# Substitutions in a minibinder against a PemK/MazF family toxin

The target is a type II toxin-antitoxin system PemK/MazF family toxin from Nitrospirota.

Target sequence: MLKQRDVVLIPIPFTDLTSQKKRPAVIVSSDSYNATHEDIVVVALTSNIEPRDFSVSVTSDDLEVGILKVPSIIRVDKIYTLNKTIVVQVFGRVTHDILRKINEHLLVLTEQVP

Starting binder: SELEKRLEEEFKGLVEEVKELVKKIPDKKEVVREGTNLFGIYHGGGDEPEYDRLYDYLQKRFYKVIQELLGISEEEFEKLLREVQ

In silico complex, binder last:
């Protein structure tokens, strides 16, 4: 069962069926959402650690489970809704603190304009 | 560049990991599956042309390393790669 905070390997971008690229991502959709829908919602993870807005820096210490062998960032503004069946592998799970930081960025990203 | 230097150092570590896969896994198809997934875990691309070109270059190099470690032809490697995708 795929869970919130799981670090997964998925094909992003998904639209090129001939693409062989597989990329890491973090599941942000809740456990209740994941349990009742065929899709999950993820944000991208990349080893391109150039500073960016809407990003969370992560290292292996930020995983409860698994190993992140290279410094990475979570790109919170790169959001994808994907079918569960495309997940190639689950290889980790980020801490609750990392999820909190992700959610803070999501709130800013979707902030209601007055 | 600092990005290229860091990615080259990470590539060296990745090569050592796939050498361990080859030692532990007798099935060549499974080595191809696990090795190519391992590359993806390390190198999530961005939306930037320079990084994407480096990703493509490193991917080709890494796949060649797997091919050579398994002692198979390019044709055999491509067949196995199609089977695991």
């Amino acid at each position: 069962m795929l869970k919130q905070r799981d670090v997964v390997l998925i094909p992003i971008p998904f639209t090129d069926l001939t693409s062989q690229k597989k990329r890491p991502a973090v599941i942000v959709s809740s456990d209740s959402y994941n349990a009742t829908h065929e899709d999950i919602v993820v944000v991208a993870l990349t080893s391109n650690i150039e500073p960016r807005d809407f990003s969370v820096s992560v290292t292996s210490d930020d995983l409860e489970v698994g190993i992140l062998k290279v410094p990475s960032i979570i790109r919170v503004d790169k959001i994808y809704t994907l079918n569960k069946t495309i997940v190639v592998q689950v290889f980790g799970r980020v801490t609750h603190d990392i999820l909190r930081k992700i959610n803070e960025h999501l709130l800013v990203l979707t902030e209601q304009v007055p | 560049s600092e990005l290229e230097k860091r990615l080259e150092e990470e590539f060296k570590g990745l090569v050592e990991e796939v050498k361990e896969l080859v030692k532990k896994i007798p099935d060549k198809k499974e080595v191809v599956r696990e090795g190519t997934n391992l590359f993806g875990i390390y190198h999530g691309g961005g939306d930037e042309p320079e990084y994407d070109r480096l990703y493509d270059y490193l991917q080709k190099r890494f796949y060649k390393v797997i091919q050579e470690l398994l002692g198979i032809s390019e044709e055999e490697f491509e067949k196995l790669l199609r089977e695991v995708q």

All structures and binding outcomes here are predictions from modeled complexes, not measurements.

## Round 1: E17D

Computationally, the binder carrying E17D binds far less favorably than the parent sequence. E17, on binder helix 1, packs against target K69 and forms a salt bridge with it. Aspartate keeps the charge but is one methylene shorter, and the variant has no reliable docking position. Reach probably matters here, and E17 stays.

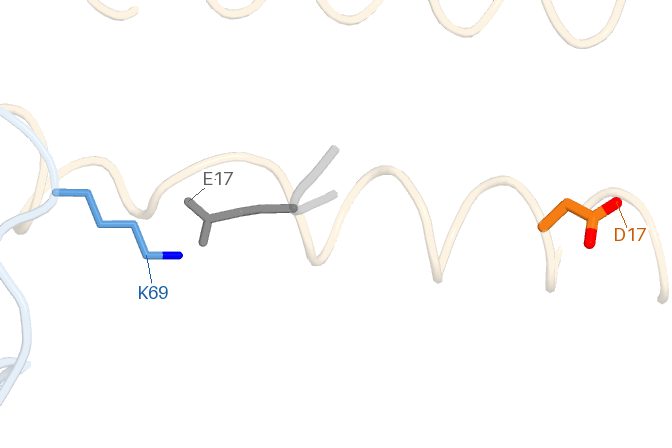
E17D laid onto the parent's pose near K69, with the old side chain gray, the new one orange and target residues blue. Each close-up shows one of several predicted models, with close polar atoms joined by dashes; only those that persist from model to model count as bonds in the text.

## Round 2: L3M

The short version for L3M: likely better binding. Leucine and methionine both just graze target N48 from the start of helix 1, while binder T36 gains a hydrogen bond to target K22. The flexible methionine may let the binder settle differently, though the local contacts offer little explanation. L3M joins the parent sequence.

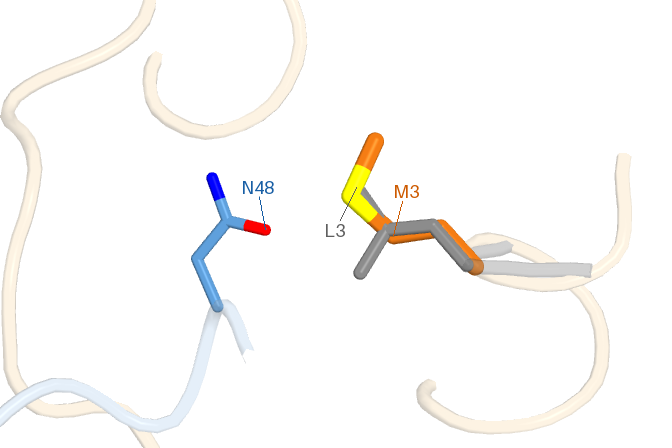
L3M beside target N48.

## Round 3: I41E

Against the target, the I41E form is predicted to perform far worse than the parent, and it is dropped. I41, on helix 2, rests on L9 and F91 of the target's strands. With glutamate, no convincing complex emerges, plausibly because a carboxylate pays heavily to shed water against this nonpolar patch.

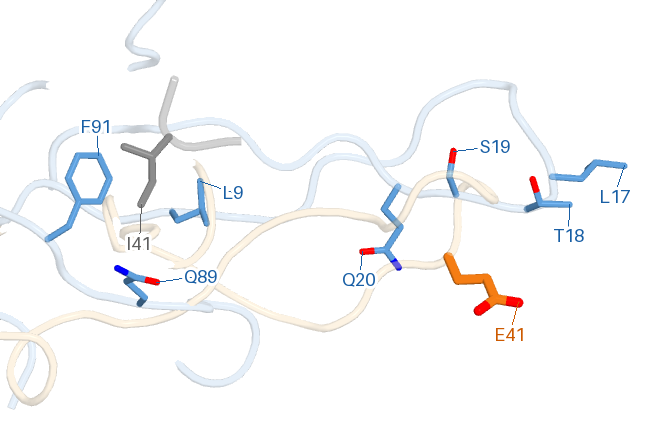
I41E laid onto the parent's pose, with target residues including L9, Q89 and F91.

## Round 4: E10L/N37D

Relative to the parent, E10L/N37D makes a much poorer predicted binder and is discarded. Binder E10 lies against target V70, while N37 on helix 2 touches target L9 and hydrogen-bonds to K22. The variant cannot be placed reliably. Aspartate could pair with K22 but would also bring charge beside L9; this round cannot assign blame to either substitution.

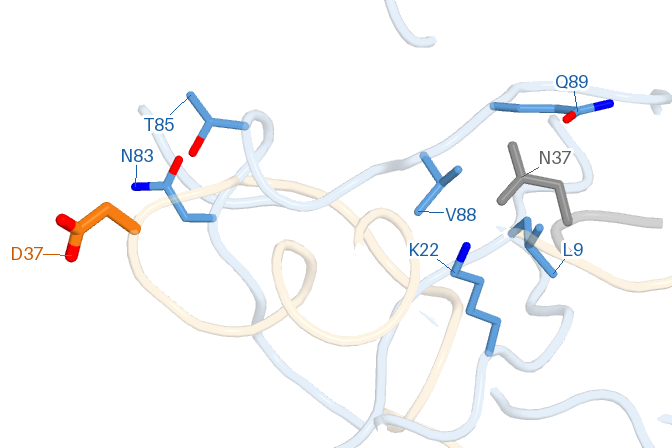
N37D laid onto the parent's pose, near target L9, K22 and Q89.

## Round 5: E48R

Predicted binding, given E48R, drops sharply. E48, in the loop between binder helices 2 and 3, packs against target R52 and forms a salt bridge with it. Arginine pairs with target E50 instead but sits close to the like charge of R52. Binder D47 picks up a bridge to R52, while R6 loses target I49. Repulsion probably outweighs the new pairings, and E48 stays.

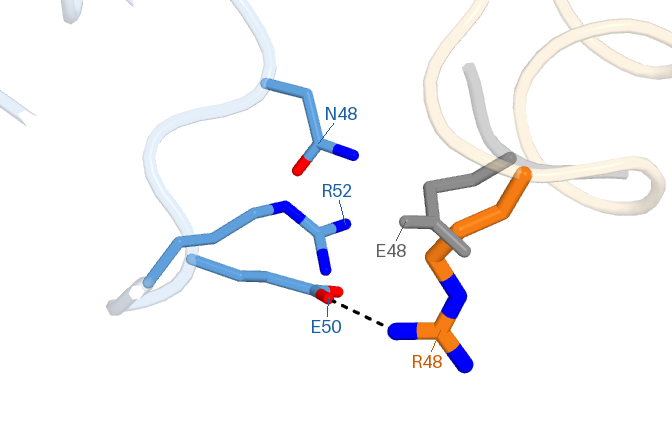
E48R among target N48, E50 and R52.

## Round 6: E17D

Our model estimates that E17D, now on the L3M background, greatly diminishes binding. The parent's E17 still bridges to target K69, and the shorter acid again leaves the complex without a dependable pose. The repeat strengthens the case for glutamate's length, and E17 is retained.

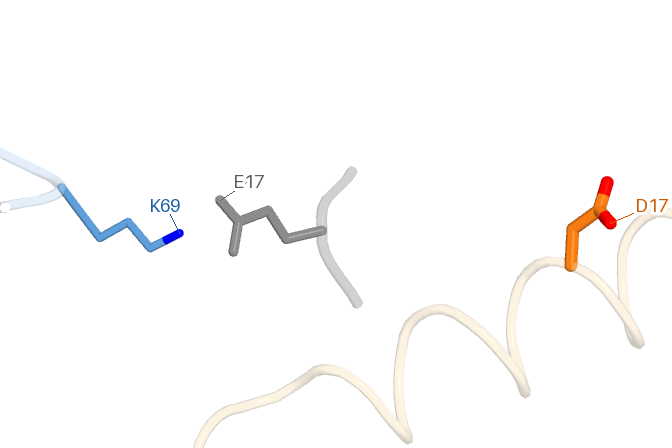
E17D laid onto the parent's pose beside target K69.

## Round 7: R6L/D56R

Computationally, R6L/D56R binds less favorably than the parent and is set aside. Binder R6 hydrogen-bonds to the backbone of target S47 and lies against I49; leucine does neither and only brushes P71. On helix 3, D56 has only marginal contact with target K21 in this parent, whereas arginine reaches F14, bridges to D16 and hydrogen-bonds to T18.

Elsewhere, binder M3 and G46 gain contacts, but Y42, G44 and E48 lose some. The new contacts apparently fail to repay the losses, although the two substitutions cannot be judged separately.

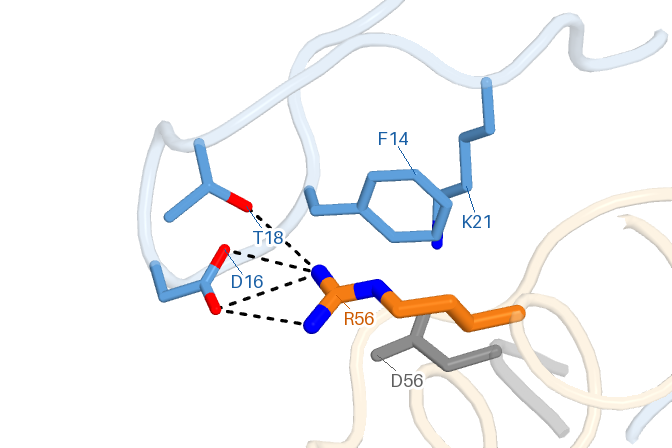
D56R with target F14, D16, T18 and K21.

## Round 8: L38I/Y42Q

The short version for L38I/Y42Q: likely much worse binding. On helix 2, L38 skims target K69 and Y42 packs against K69 and V70. Isoleucine makes no lasting contact, and glutamine gives up the ring's packing, making a backbone hydrogen bond to target S47. Binder N37 gains a bond to target Q89, but R6 and G44 lose contacts. The missing ring is a plausible cause, though L38I may contribute; neither is kept.

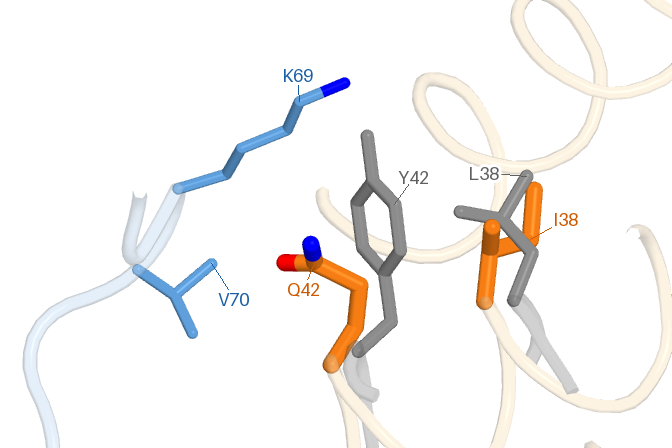
L38I/Y42Q near target K69 and V70.

## Round 9: D47Y

Against the target, the D47Y form is predicted to perform on a par with the parent, which stands unchanged. D47, in the binder loop, bridges to target R75 and touches K78. Tyrosine trades that salt bridge for packing against R23, A44 and K78, as a ring can along the aliphatic stems of basic residues. Binder D52 gains a bridge to target R23, the loop's bond to target T46 moves from G44 to G45, and Y42 loses V70. The exchange seems roughly even.

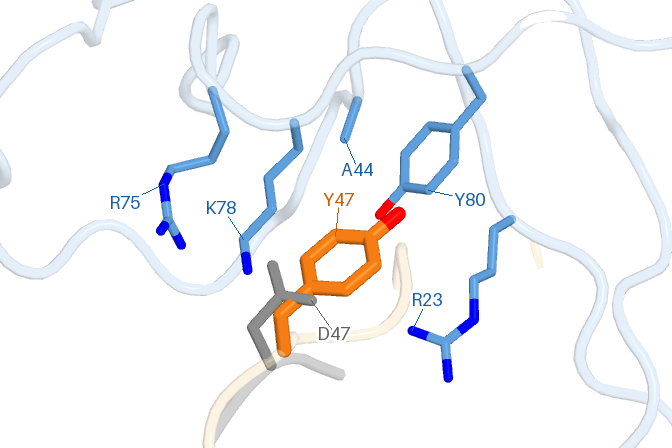
D47Y with target R23, A44, R75, K78 and Y80.

## Round 10: Y42F

Relative to the parent, Y42F makes a far poorer predicted binder and is rejected. Phenylalanine keeps the ring that lies against target K69 and V70, yet the variant finds no trustworthy pose. The missing hydroxyl evidently matters to the model, but the parent shows no hydrogen bond from it to the target, so the contacts leave this unexplained.

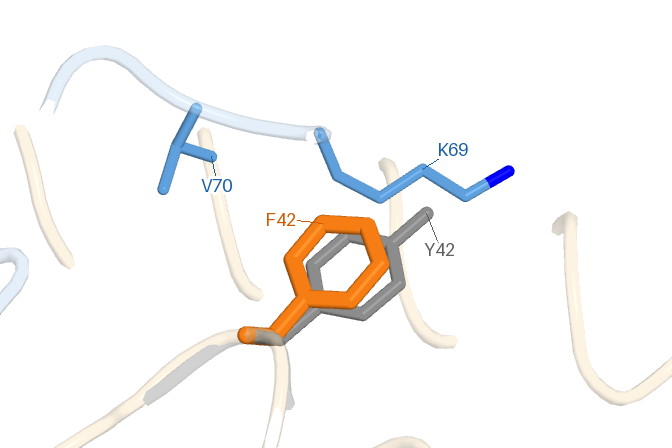
Y42F beside target K69 and V70.

## Round 11: G45Q

Predicted binding, given G45Q, drops. G45, in the binder loop, lightly touches target R23, L45 and T46. Glutamine packs against R23 and makes backbone hydrogen bonds to L45 and T46, while binder G44 loses its bond to T46. The added contacts do not help, perhaps because the loop needs glycine's conformational freedom. G45 stays.

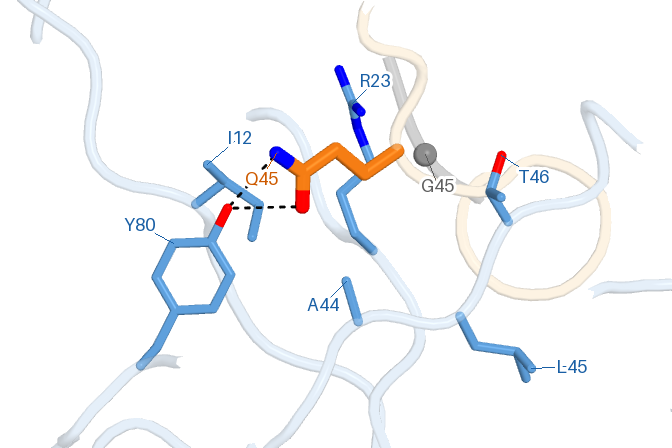
G45Q with target residues including R23, L45 and T46.

## Round 12: G45E

Our model estimates that G45E strongly diminishes binding, so it too is dropped. Where glycine only grazes the target, glutamate bridges to R23, hydrogen-bonds to Y80 and makes a backbone bond to T46. Binder D47 gains a bridge to target R52, but G44 again loses T46. Both replacements fit the idea that a side chain here disturbs the loop; the cost of partly burying a charge might account for glutamate's larger penalty.

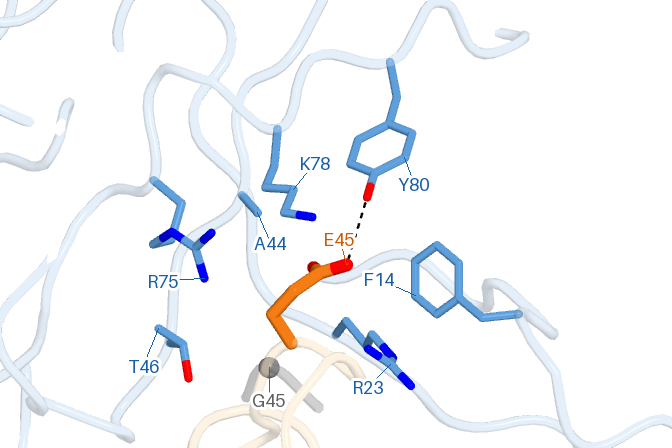
G45E with target residues including R23, T46 and Y80.

## Round 13: D52K

Computationally, D52K binds far less favorably than the parent and is not kept. D52, on helix 3, rests against target F14, with K21 and R23 nearby. The lysine variant has no reliable placement, possibly because those basic neighbors repel it.

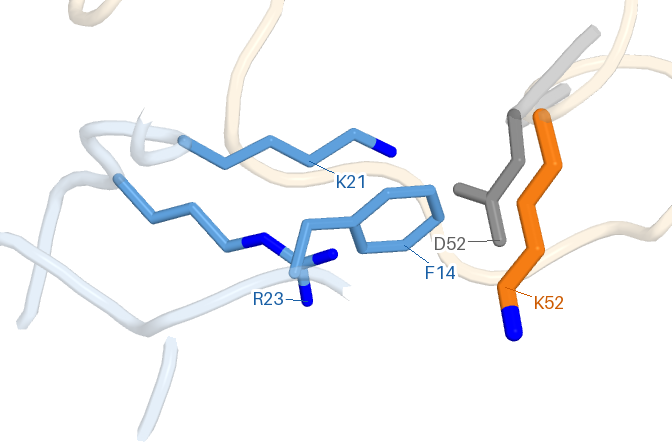
D52K laid onto the parent's pose near target F14, K21 and R23.

## Round 14: Y42F/G46A

The short version for Y42F/G46A: likely much worse binding. In the parent, Y42 packs against target K69 and V70, and the backbone of loop residue G46 hydrogen-bonds to target R23. The variant does not dock convincingly and is discarded. Y42F alone does the same, so we learn little about G46A.

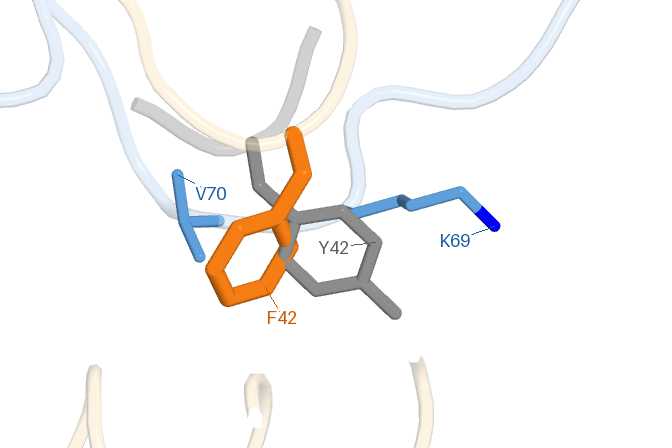
Y42F near target K69 and V70.

## Round 15: E10L/E48D

Against the target, the E10L/E48D form is predicted to perform worse than the parent and is set aside. Leucine keeps E10's contact with target V70 and adds K69. Aspartate preserves E48's bridge to target R52 and hydrogen-bonds to N48, but loses the packing on R52 and approaches the like-charged E50. Binder Y42 shifts from target V70 toward I67 and L68, and Q59 bonds to the backbone of target Q20. Either the repulsion or the tyrosine's shift could be costly; neither substitution is tested alone.

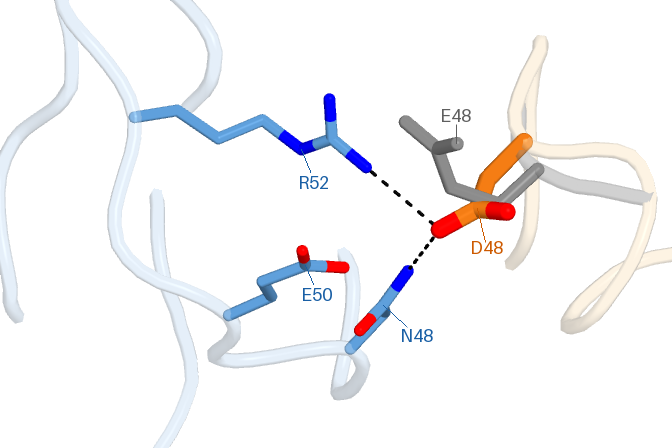
E48D among target N48, E50 and R52.

## Round 16: L7Q/G35A

Relative to the parent, L7Q/G35A makes a better predicted binder, and both substitutions are carried forward. Neither position holds a steady target contact before or after. Binder Q85 gains a hydrogen bond to target Q20, while R6 loses its bond to S47. The effect is probably indirect: alanine generally stabilizes a helix better than glycine and may firm up helix 2, though its share cannot be separated from that of L7Q on helix 1.

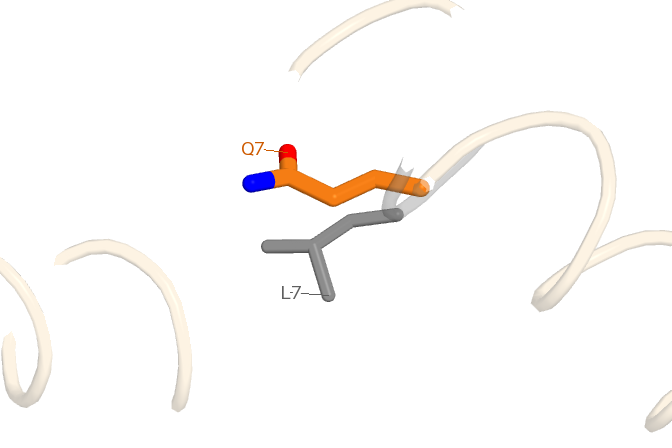
L7Q, with no target residue close enough to be drawn.

## Round 17: E10N

Predicted binding, given E10N, rises, and the substitution enters the parent sequence. Asparagine lies against target V70 just as glutamate does. Nearby, binder Q7 now hydrogen-bonds to both the side chain and backbone of target S47, and M3 packs against N48, although E48, Y51 and Y55 lose contacts. A shorter, neutral side chain may let helix 1 seat better against these target loops.

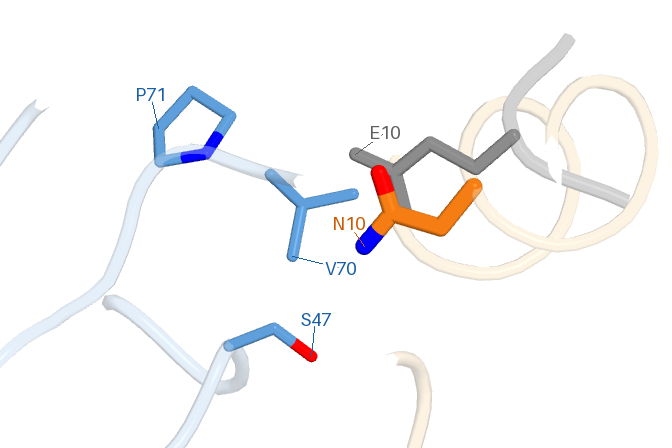
E10N with target S47, V70 and P71.

## Round 18: I41K

Our model estimates that I41K leaves binding about unchanged, so I41 stays. Isoleucine packs against target L9, K69 and F91; lysine keeps F91 and hydrogen-bonds to Q89. Binder G44 and Y51 gain bonds to target S47, and Y55 to the K22 backbone. Lysine's long hydrocarbon stem can probably cover part of the patch while its charge reaches a polar partner, which the shorter glutamate of round 3 may be unable to do.

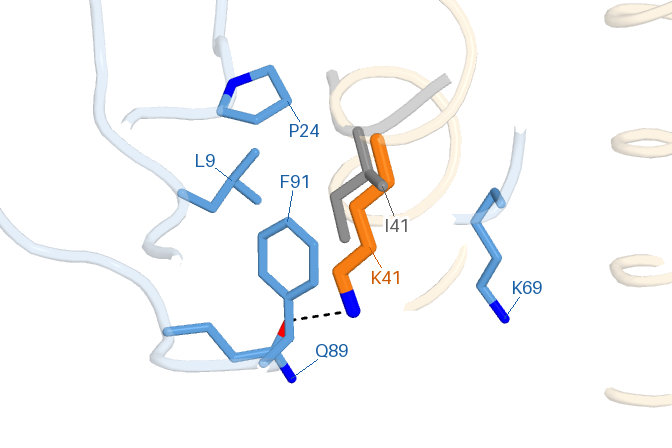
I41K with target L9, P24, K69, Q89 and F91.

## Round 19: E17K

Computationally, E17K binds less favorably than the parent and is not kept. The salt bridge to target K69 disappears, and lysine finds no lasting partner. Binder I41 also loses K69, and D47 switches its bridge from target R23 to K78. This supports a preference for glutamate, though the contacts do not explain why charge reversal costs less than aspartate does in earlier backgrounds.

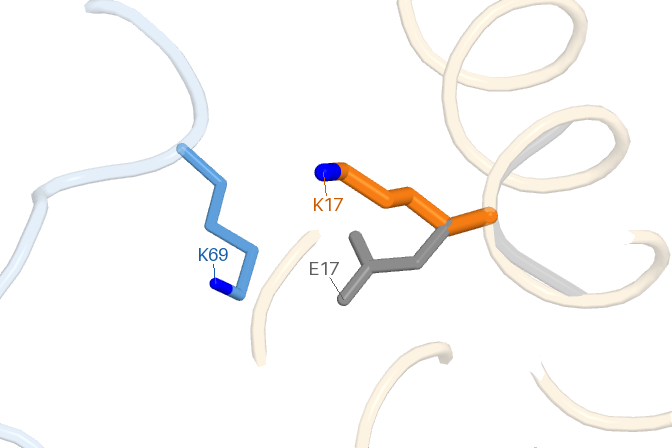
E17K near target K69.

## What the target wants

The best design carries L3M/L7Q/E10N/G35A and is predicted to bind far better than the starting binder, with a confidently modeled interface.

Final binder: SEMEKRQEENFKGLVEEVKELVKKIPDKKEVVREATNLFGIYHGGGDEPEYDRLYDYLQKRFYKVIQELLGISEEEFEKLLREVQ

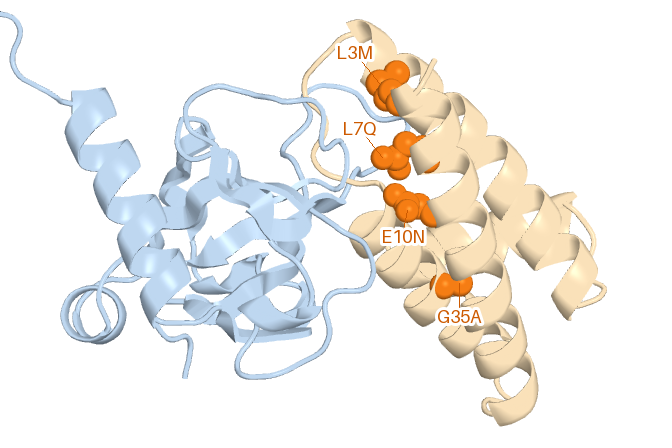
The final complex, with the target pale blue, the binder pale orange and side chains that differ from the start as orange spheres.

The predictions favor glutamate at binder position 17, long enough to pair with target K69, and tyrosine at 42 against K69 and V70. Position 41 suits a side chain with enough hydrocarbon to lie on F91, either isoleucine or lysine. In the loop, they favor glycine at 45 and glutamate at 48, which bridges to target R52 and R75 in the final model, while 47 accepts aspartate or tyrosine. On helix 3, aspartate is preferred to lysine at 52.

Along helix 1, the favored combination is M3 against target N48, R6 against I49, Q7 bonding to S47 and a small, neutral N10 against V70, with A35 retained on helix 2. Binder N37, Y51, Y55 and D56 complete the interface at target L9, K22, N48 and K21, though none is varied alone.

The predictions argue against shortening E17, reversing the charge at 17, 48 or 52, placing an acid at 41, removing the hydroxyl of Y42, or putting glutamine or glutamate at 45. Extra contacts alone are a poor guide: the favored substitutions change little in their own contacts and appear to work by adjusting the fit around them.